Interviewer: The target is NADH-quinone oxidoreductase subunit C from Candidatus Methanosuratincola, or possibly one domain of it.

Target sequence: MNAEEAIRALTGAEGVQEIKALSERRILVACSRDAYRGVVGRLAGLGFNHVVAMTGVDMKEGIDLLLHLGSSLMVTVRVRLDPSRPKISSVSDILPGAEMREREVRDLLGVEFEGHPSPSRFMVSEDWPAGVYPLRKAFTPATAAPETRRSGPG

Starting minibinder, 65 residues: RRSRFDRFEALLEMIDELRRELFREFKGGRPNASGRDMFYEFVRLYRALAEAFLEEEEEEDEEDQ

Co-folded model of the target and the binder:
Amino acid sequence: MNAEEAIRALTGAEGVQEIKALSERRILVACSRDAYRGVVGRLAGLGFNHVVAMTGVDMKEGIDLLLHLGSSLMVTVRVRLDPSRPKISSVSDILPGAEMREREVRDLLGVEFEGHPSPSRFMVSEDWPAGVYPLRKAFTPATAAPETRRSGPG
Amino acid sequence: RRSRFDRFEALLEMIDELRRELFREFKGGRPNASGRDMFYEFVRLYRALAEAFLEEEEEEDEEDQ
Repeated sequence: MNAEEAIRALTGAEGVQEIKALSERRILVACSRDAYRGVVGRLAGLGFNHVVAMTGVDMKEGIDLLLHLGSSLMVTVRVRLDPSRPKISSVSDILPGAEMREREVRDLLGVEFEGHPSPSRFMVSEDWPAGVYPLRKAFTPATAAPETRRSGPG
Repeated sequence: RRSRFDRFEALLEMIDELRRELFREFKGGRPNASGRDMFYEFVRLYRALAEAFLEEEEEEDEEDQ
């Protein structure tokens, strides 16, 4: 499948906000949260079923979730999430390789993946404080340090 | 002349290797407190990976002149 065929397959799909060829072998698809699962399902049906990476960026106005699919032709699905309630449907049932990547994003950024088969914490230690996400802009190592003084000087 | 997304792809390789090291160290379980340094390195690379994609995406218009 080349980039033109992938763009054609996604053009006009509900909730797709932008489709951009970043190069001959790289496509960006921006979509709404509610369209994400449908877009991923369509891409998987076209053969984009290898998860290269899942990343996220705290933009303060929103958290951008980025799902990178494929090897030689890479399609990146980008979704802006509400930073106060970053929630999106899991795609681990569509893309088994997404299961562990979704757990990474949940632990690092606090994104909730609805329907994820393993909702427990994954990449953080057992003593990691609840609600502290190291990829959020507010994070400093002091917010996670168990030795950080909680009761003033001393 | 410039290879688009070179930094992104280099960081992908580094983070994949570190992820394999984390998995091997804990056999797919949760890192304990002694794995904290490796975890912070993972966080640092993950942030760099995500930001590199966005920065390199933004440069497309200047390349086409």

How does it sit?

Designer: Every structure and outcome here is computed, not measured. Two binder helices lie across the target. Binder Phe53 rests on strands around target Leu66, while binder Phe39 and Phe42 cover target Leu108 and Met123.

Interviewer: Take P31I/F39Y/V43I. Binder loop residue Pro31 touches target Met123; in helix 2, Phe39 touches Leu108 and Val124, and Val43 touches Pro134 and Leu135. True or false: predicted binding weakens.

Designer: True, greatly. No reliable pose emerges, so contacts cannot explain it. The starting design stays.

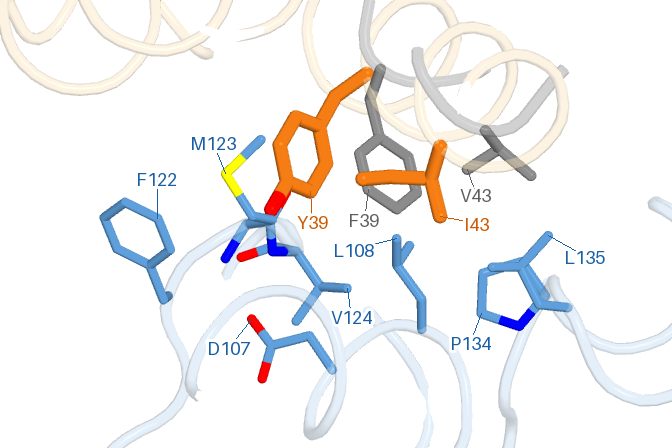
F39Y/V43I laid onto the earlier pose near target Leu108, Met123 and Leu135, with old side chains gray, new ones orange and target residues blue. Dashes in these pictures mark polar contacts in a single prediction; the text follows the consensus of the predictions, so the two can differ.

Interviewer: In E9D/I15F/F42Y, binder Glu9 pairs with target Arg26, Ile15 has no steady partner, and Phe42 touches Glu104, Leu108 and Met123. Say whether predicted binding rises.

Designer: It does, and all three carry forward. Asp9 keeps the salt bridge and Phe15 grazes the target. Tyr42 adds a hydrogen bond to Glu104 while its ring still covers the hydrophobic pair, a plausible but unisolated benefit.

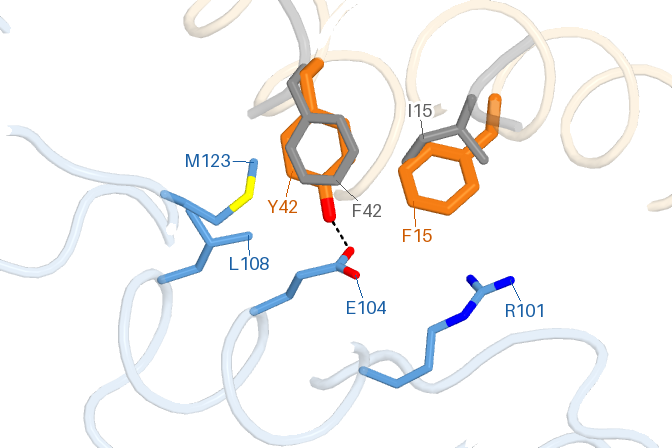
F42Y/I15F near target Arg101, Glu104, Leu108 and Met123.

Interviewer: Consider S3L/F23K/L54M. Binder Ser3 is free, Phe23 meets target Glu104, Phe122 and Met123, and Leu54 meets Val57 and Leu66. Is predicted binding better or worse than the best design so far?

Designer: Worse. Leu3 stays free, Lys23 keeps only Phe122, and binder Met54 moves to target Met59. Losing the ring against Met123 may matter.

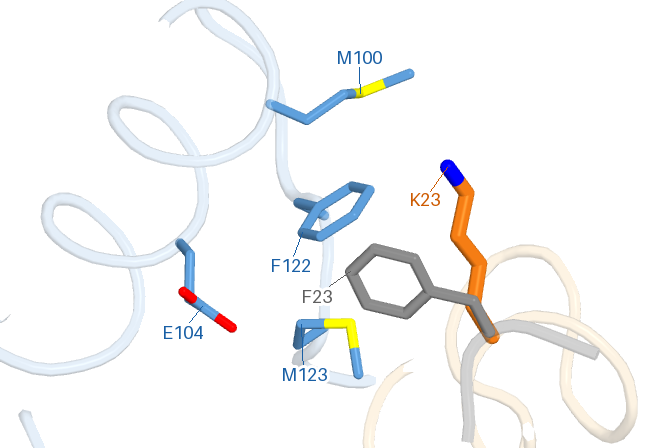
F23K near target Glu104, Phe122 and Met123.

Interviewer: With F8Y/R30A/R36K, binder Phe8 in helix 1 touches target His68 and Met74; neither arginine has steady contacts. Would this mature affinity?

Designer: No, predicted affinity erodes sharply. Tyr8 hydrogen-bonds to His68 but loses Met74, while Ala30 and Lys36 reach Ser125. These small shifts don't explain the drop.

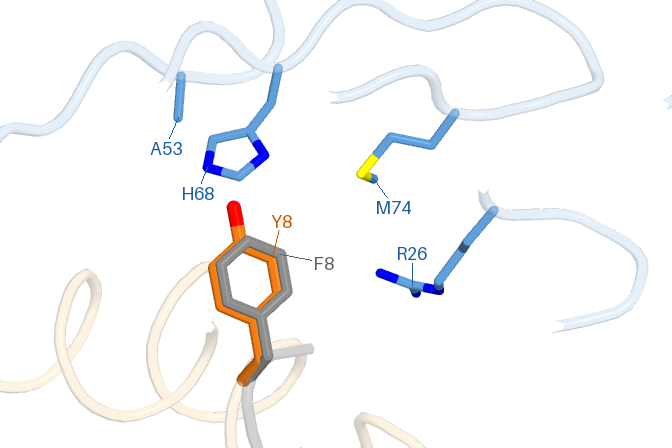
F8Y near target His68 and Met74.

Interviewer: In F5D/Y46N/E57G, binder Phe5 covers target Leu22 and Arg26, Tyr46 hydrogen-bonds to the Met54 and Gly56 backbone, and Glu57 pairs with Lys20 and Arg78. How does it fare?

Designer: Far worse, in prediction. Asp5 gains salt bridges but loses Leu22, Asn46 loses the backbone bonds, and Gly57 holds nothing. Three anchors change together, so any could be responsible.

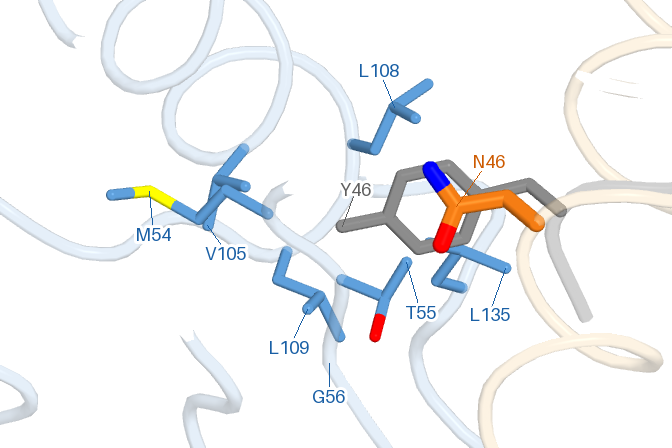
Y46N near target Met54, Thr55, Gly56 and Leu135.

Interviewer: Take V43L/Y46H/E56A. Binder Val43 touches target Pro134 and Leu135, Tyr46 lies on Thr55, Leu108 and Leu135, and Glu56 is free. Hypothetically, would binding be worse or better?

Designer: Better, as modelled, making this the best design so far. His46 keeps the Gly56 backbone bond but gives up Leu108, which the longer Leu43 now reaches. Ala56 stays free. The smaller ring and longer neighbour may complement each other.

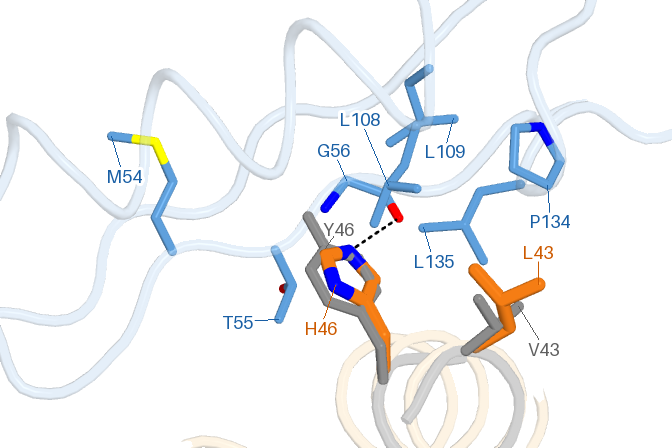
Y46H/V43L near target Gly56, Leu108, Pro134 and Leu135.

Interviewer: In F5H/L22H/E60A, binder Phe5 covers target Leu22 and Arg26, the binder's own Leu22 grazes target Met123, and Glu60 is free. True or false: predicted binding falls below the best design so far.

Designer: True. His5 keeps both partners, His22 has none, and Ala60 reaches target Leu22. Binder Phe23 loses Glu104 and Met123, which may contribute.

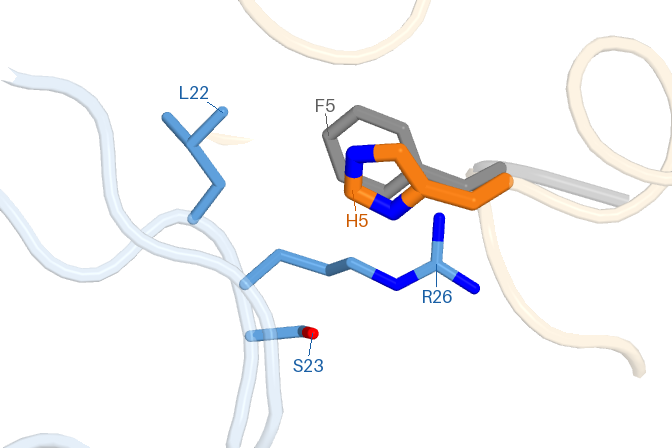
F5H near target Leu22 and Arg26.

Interviewer: With D9E/R19A/A50W, binder Asp9 pairs with target Arg26, Arg19 pairs with Glu104, and Ala50 touches Val57. Say whether predicted binding rises.

Designer: It doesn't; it falls steeply. Glu9 keeps its salt bridge and Trp50 spreads onto Met59 and Leu66, but Ala19 cannot pair with Glu104. Lost charge pairing or crowding by tryptophan could be the cause.

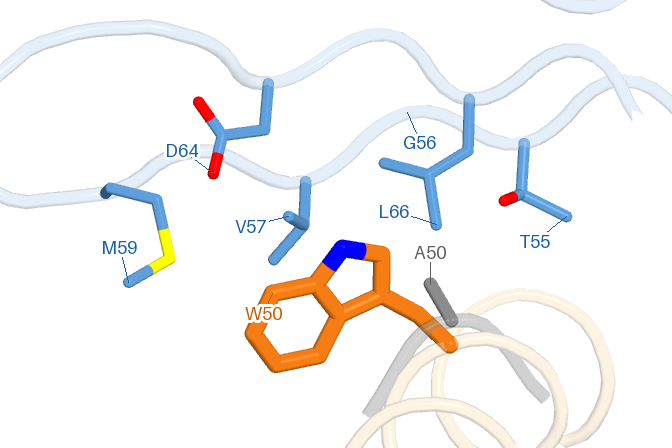
A50W near target Val57, Met59 and Leu66.

Interviewer: Consider G29L/A50N/F53E. Binder Gly29 is free, Ala50 touches target Val57, and Phe53 sits among Leu22, Leu28, Leu66, His68 and Thr76. Better or worse?

Designer: Predicted binding is worse. Leu29 brushes Ser125 and Asn50 hydrogen-bonds to Thr55 and Gly56, but Glu53 hardly engages. A carboxylate probably suits that leucine-rich patch poorly.

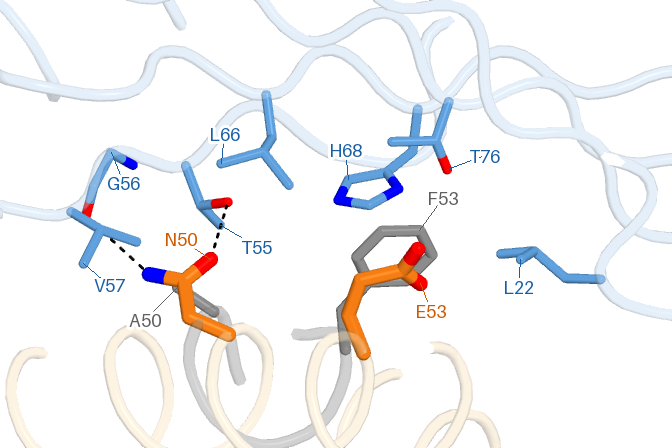
F53E/A50N near target Thr55, Gly56, Leu66 and His68.

Interviewer: In F5S/R30L/L54F, binder Phe5 covers target Leu22 and Arg26, Arg30 is free, and Leu54 touches Leu66. Is this affinity-maturing?

Designer: No, computed affinity drops heavily. Phe54 adds Arg78 and Leu30 stays free, but Ser5 merely skims Arg26. Binder Arg4 also loses its backbone bond to target Leu22, suggesting a loosened N-terminal loop.

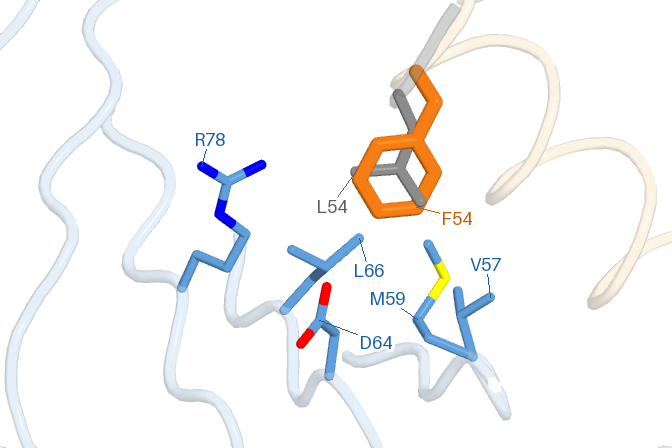
L54F near target Leu66 and Arg78.

Interviewer: F5L/Y42N/F53N replaces binder rings lying on target Leu22, Leu108 and Leu66, respectively. How does it compare with the best design so far?

Designer: It is predicted to fare far worse. Leu5 detaches and Asn53 makes only glancing contact. Asn42 still hydrogen-bonds to Glu104 but covers neither Leu108 nor Met123, so that bond apparently cannot make up for the missing rings.

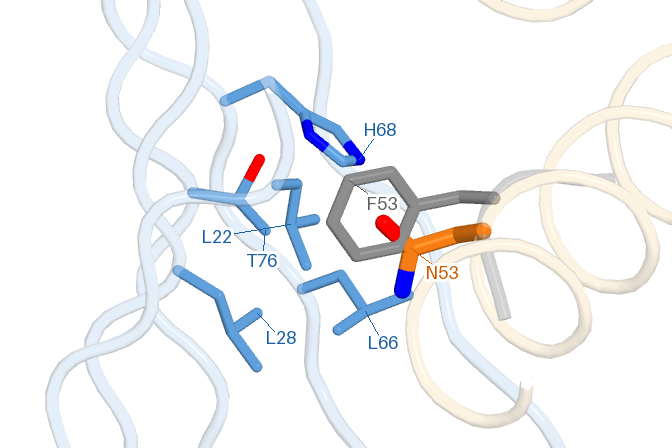
F53N near target Leu22, Leu28, Leu66 and His68.

Interviewer: With F15Y/R36K/R47Y, binder Phe15 grazes target Arg101, Arg36 is free, and Arg47 lies on Leu135, hydrogen-bonding to Pro134's backbone. Would binding be worse or better?

Designer: Worse, the prediction says. Tyr15 remains marginal and Lys36 free. Tyr47 gives up both partners and just brushes Val57; flexible arginine may fit this loop more easily.

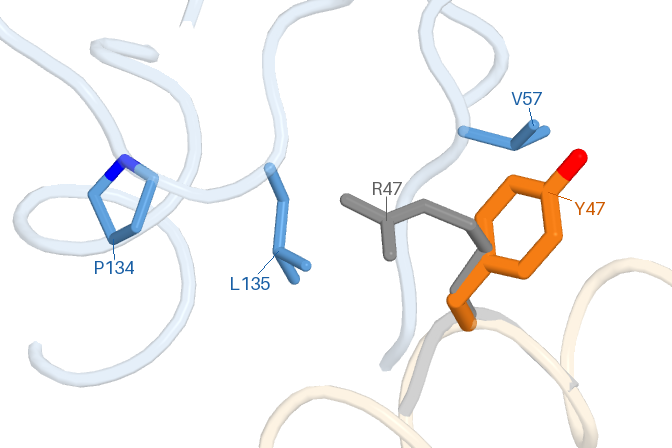
R47Y near target Val57, Pro134 and Leu135.

Interviewer: Take Y42L/L43Y/H46N, all in helix 2. Binder Tyr42 bonds to target Glu104, Leu43 touches Leu108, Pro134 and Leu135, and His46 lies on Thr55. True or false: predicted binding weakens.

Designer: True, and the pose shifts. Leu42 loses Glu104 and Met123, Tyr43 leaves Leu108 for Lys137, and Asn46 keeps the Gly56 bond but loses Thr55. This cluster seems sensitive to side-chain shape.

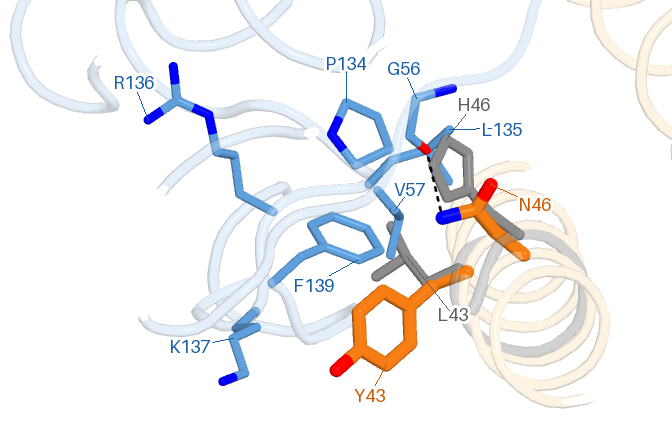
L43Y/H46N near target Gly56, Leu135 and Lys137, with the old binder laid onto the new pose.

Interviewer: In F15L/R47Y/L54R, binder Phe15 grazes target Arg101, Arg47 holds Pro134 and Leu135, and Leu54 touches Leu66. Say whether predicted binding rises.

Designer: It doesn't; it drops greatly. Tyr47 keeps both partners here, so lost contacts there cannot explain both R47Y designs. Leu15 detaches and Arg54 leaves Leu66, barely reaching Met59. Charge beside that hydrophobic surface may be costly.

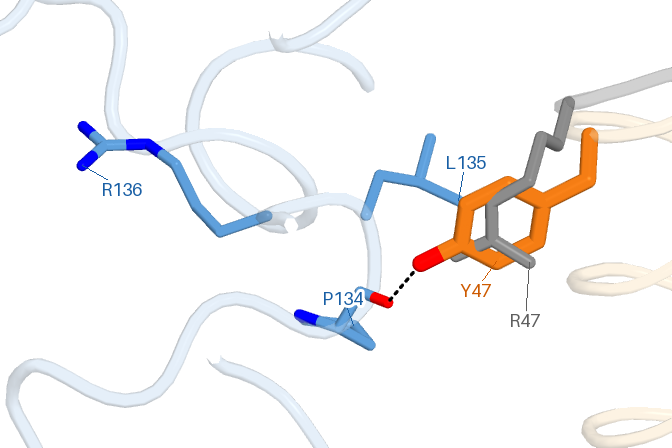
R47Y near target Pro134, Leu135 and Arg136.

Interviewer: Consider F23A/F39D/F53Q. Binder Phe23 and Phe39 flank target Met123, and Phe53 covers the leucines near His68. Better or worse than the best design so far?

Designer: Worse in the model, with a shifted pose. Ala23 and Asp39 lose their contacts, and Gln53 keeps only His68. Stripping hydrophobic cover from both patches is the likely reason.

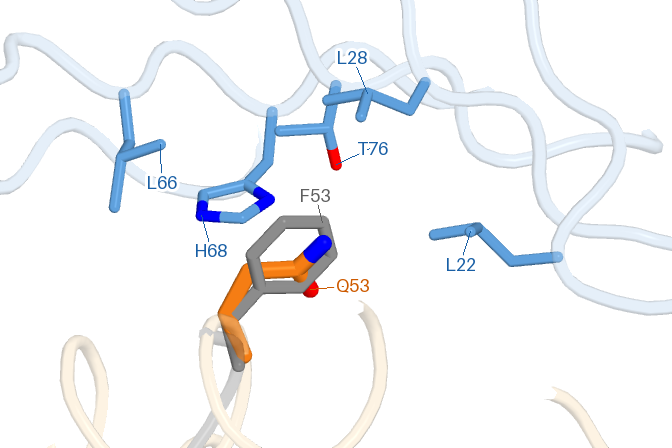
F53Q near target Leu22, Leu66 and His68.

Interviewer: With F5D/D16K/L54I, binder Phe5 covers target Leu22 and Arg26, Asp16 grazes Val52 and Arg101, and Leu54 touches Leu66. Would this mature affinity?

Designer: No, expected affinity erodes severely. Asp5 pairs with Arg25 and Arg26 but leaves Leu22, Lys16 only skims Val52, and Ile54 trades Leu66 for Val57 and Met59. The new salt bridges seemingly cannot offset the lost packing.

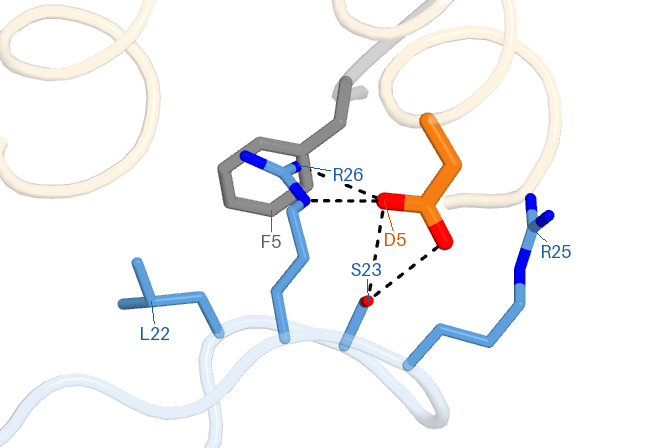
F5D near target Ser23, Arg25 and Arg26.

Interviewer: Which design is best overall?

Designer: The one combining E9D/I15F/F42Y and V43L/Y46H/E56A, predicted to bind far better than the start, with a confidently modelled interface.

Its sequence: RRSRFDRFDALLEMFDELRRELFREFKGGRPNASGRDMFYEYLRLHRALAEAFLEAEEEEDEEDQ

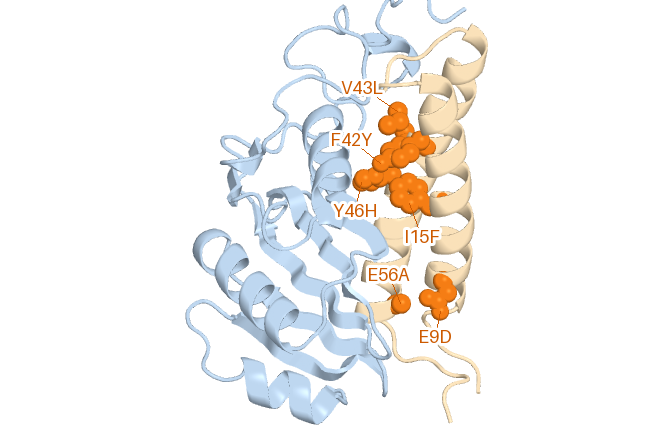
The whole final complex, target pale blue and binder pale orange, with side chains differing from the start as orange spheres.

Interviewer: What does this target want from a binder?

Designer: Substitutions come in threes, so individual roles remain inferences. The predictions favor binder phenylalanines at 5 and 53 over the target's strand leucines, at 8 against His68, and at 23 and 39 around Met123. Centrally, they favor Tyr42, which combines packing with a bond to target Glu104, Leu43 against Leu108 and Leu135, and His46 bonding to Gly56's backbone.

They also favor keeping binder Ala50 small, Leu54 on target Leu66, and Arg47 by Pro134, along with the salt bridges from binder Asp9 to Arg26, Arg19 to Glu104, and Glu57 to Lys20 and Arg78. Avoid replacing the anchoring rings with small or charged side chains, even when new polar contacts appear: every design altering Phe5 or Phe53 is predicted to bind less well.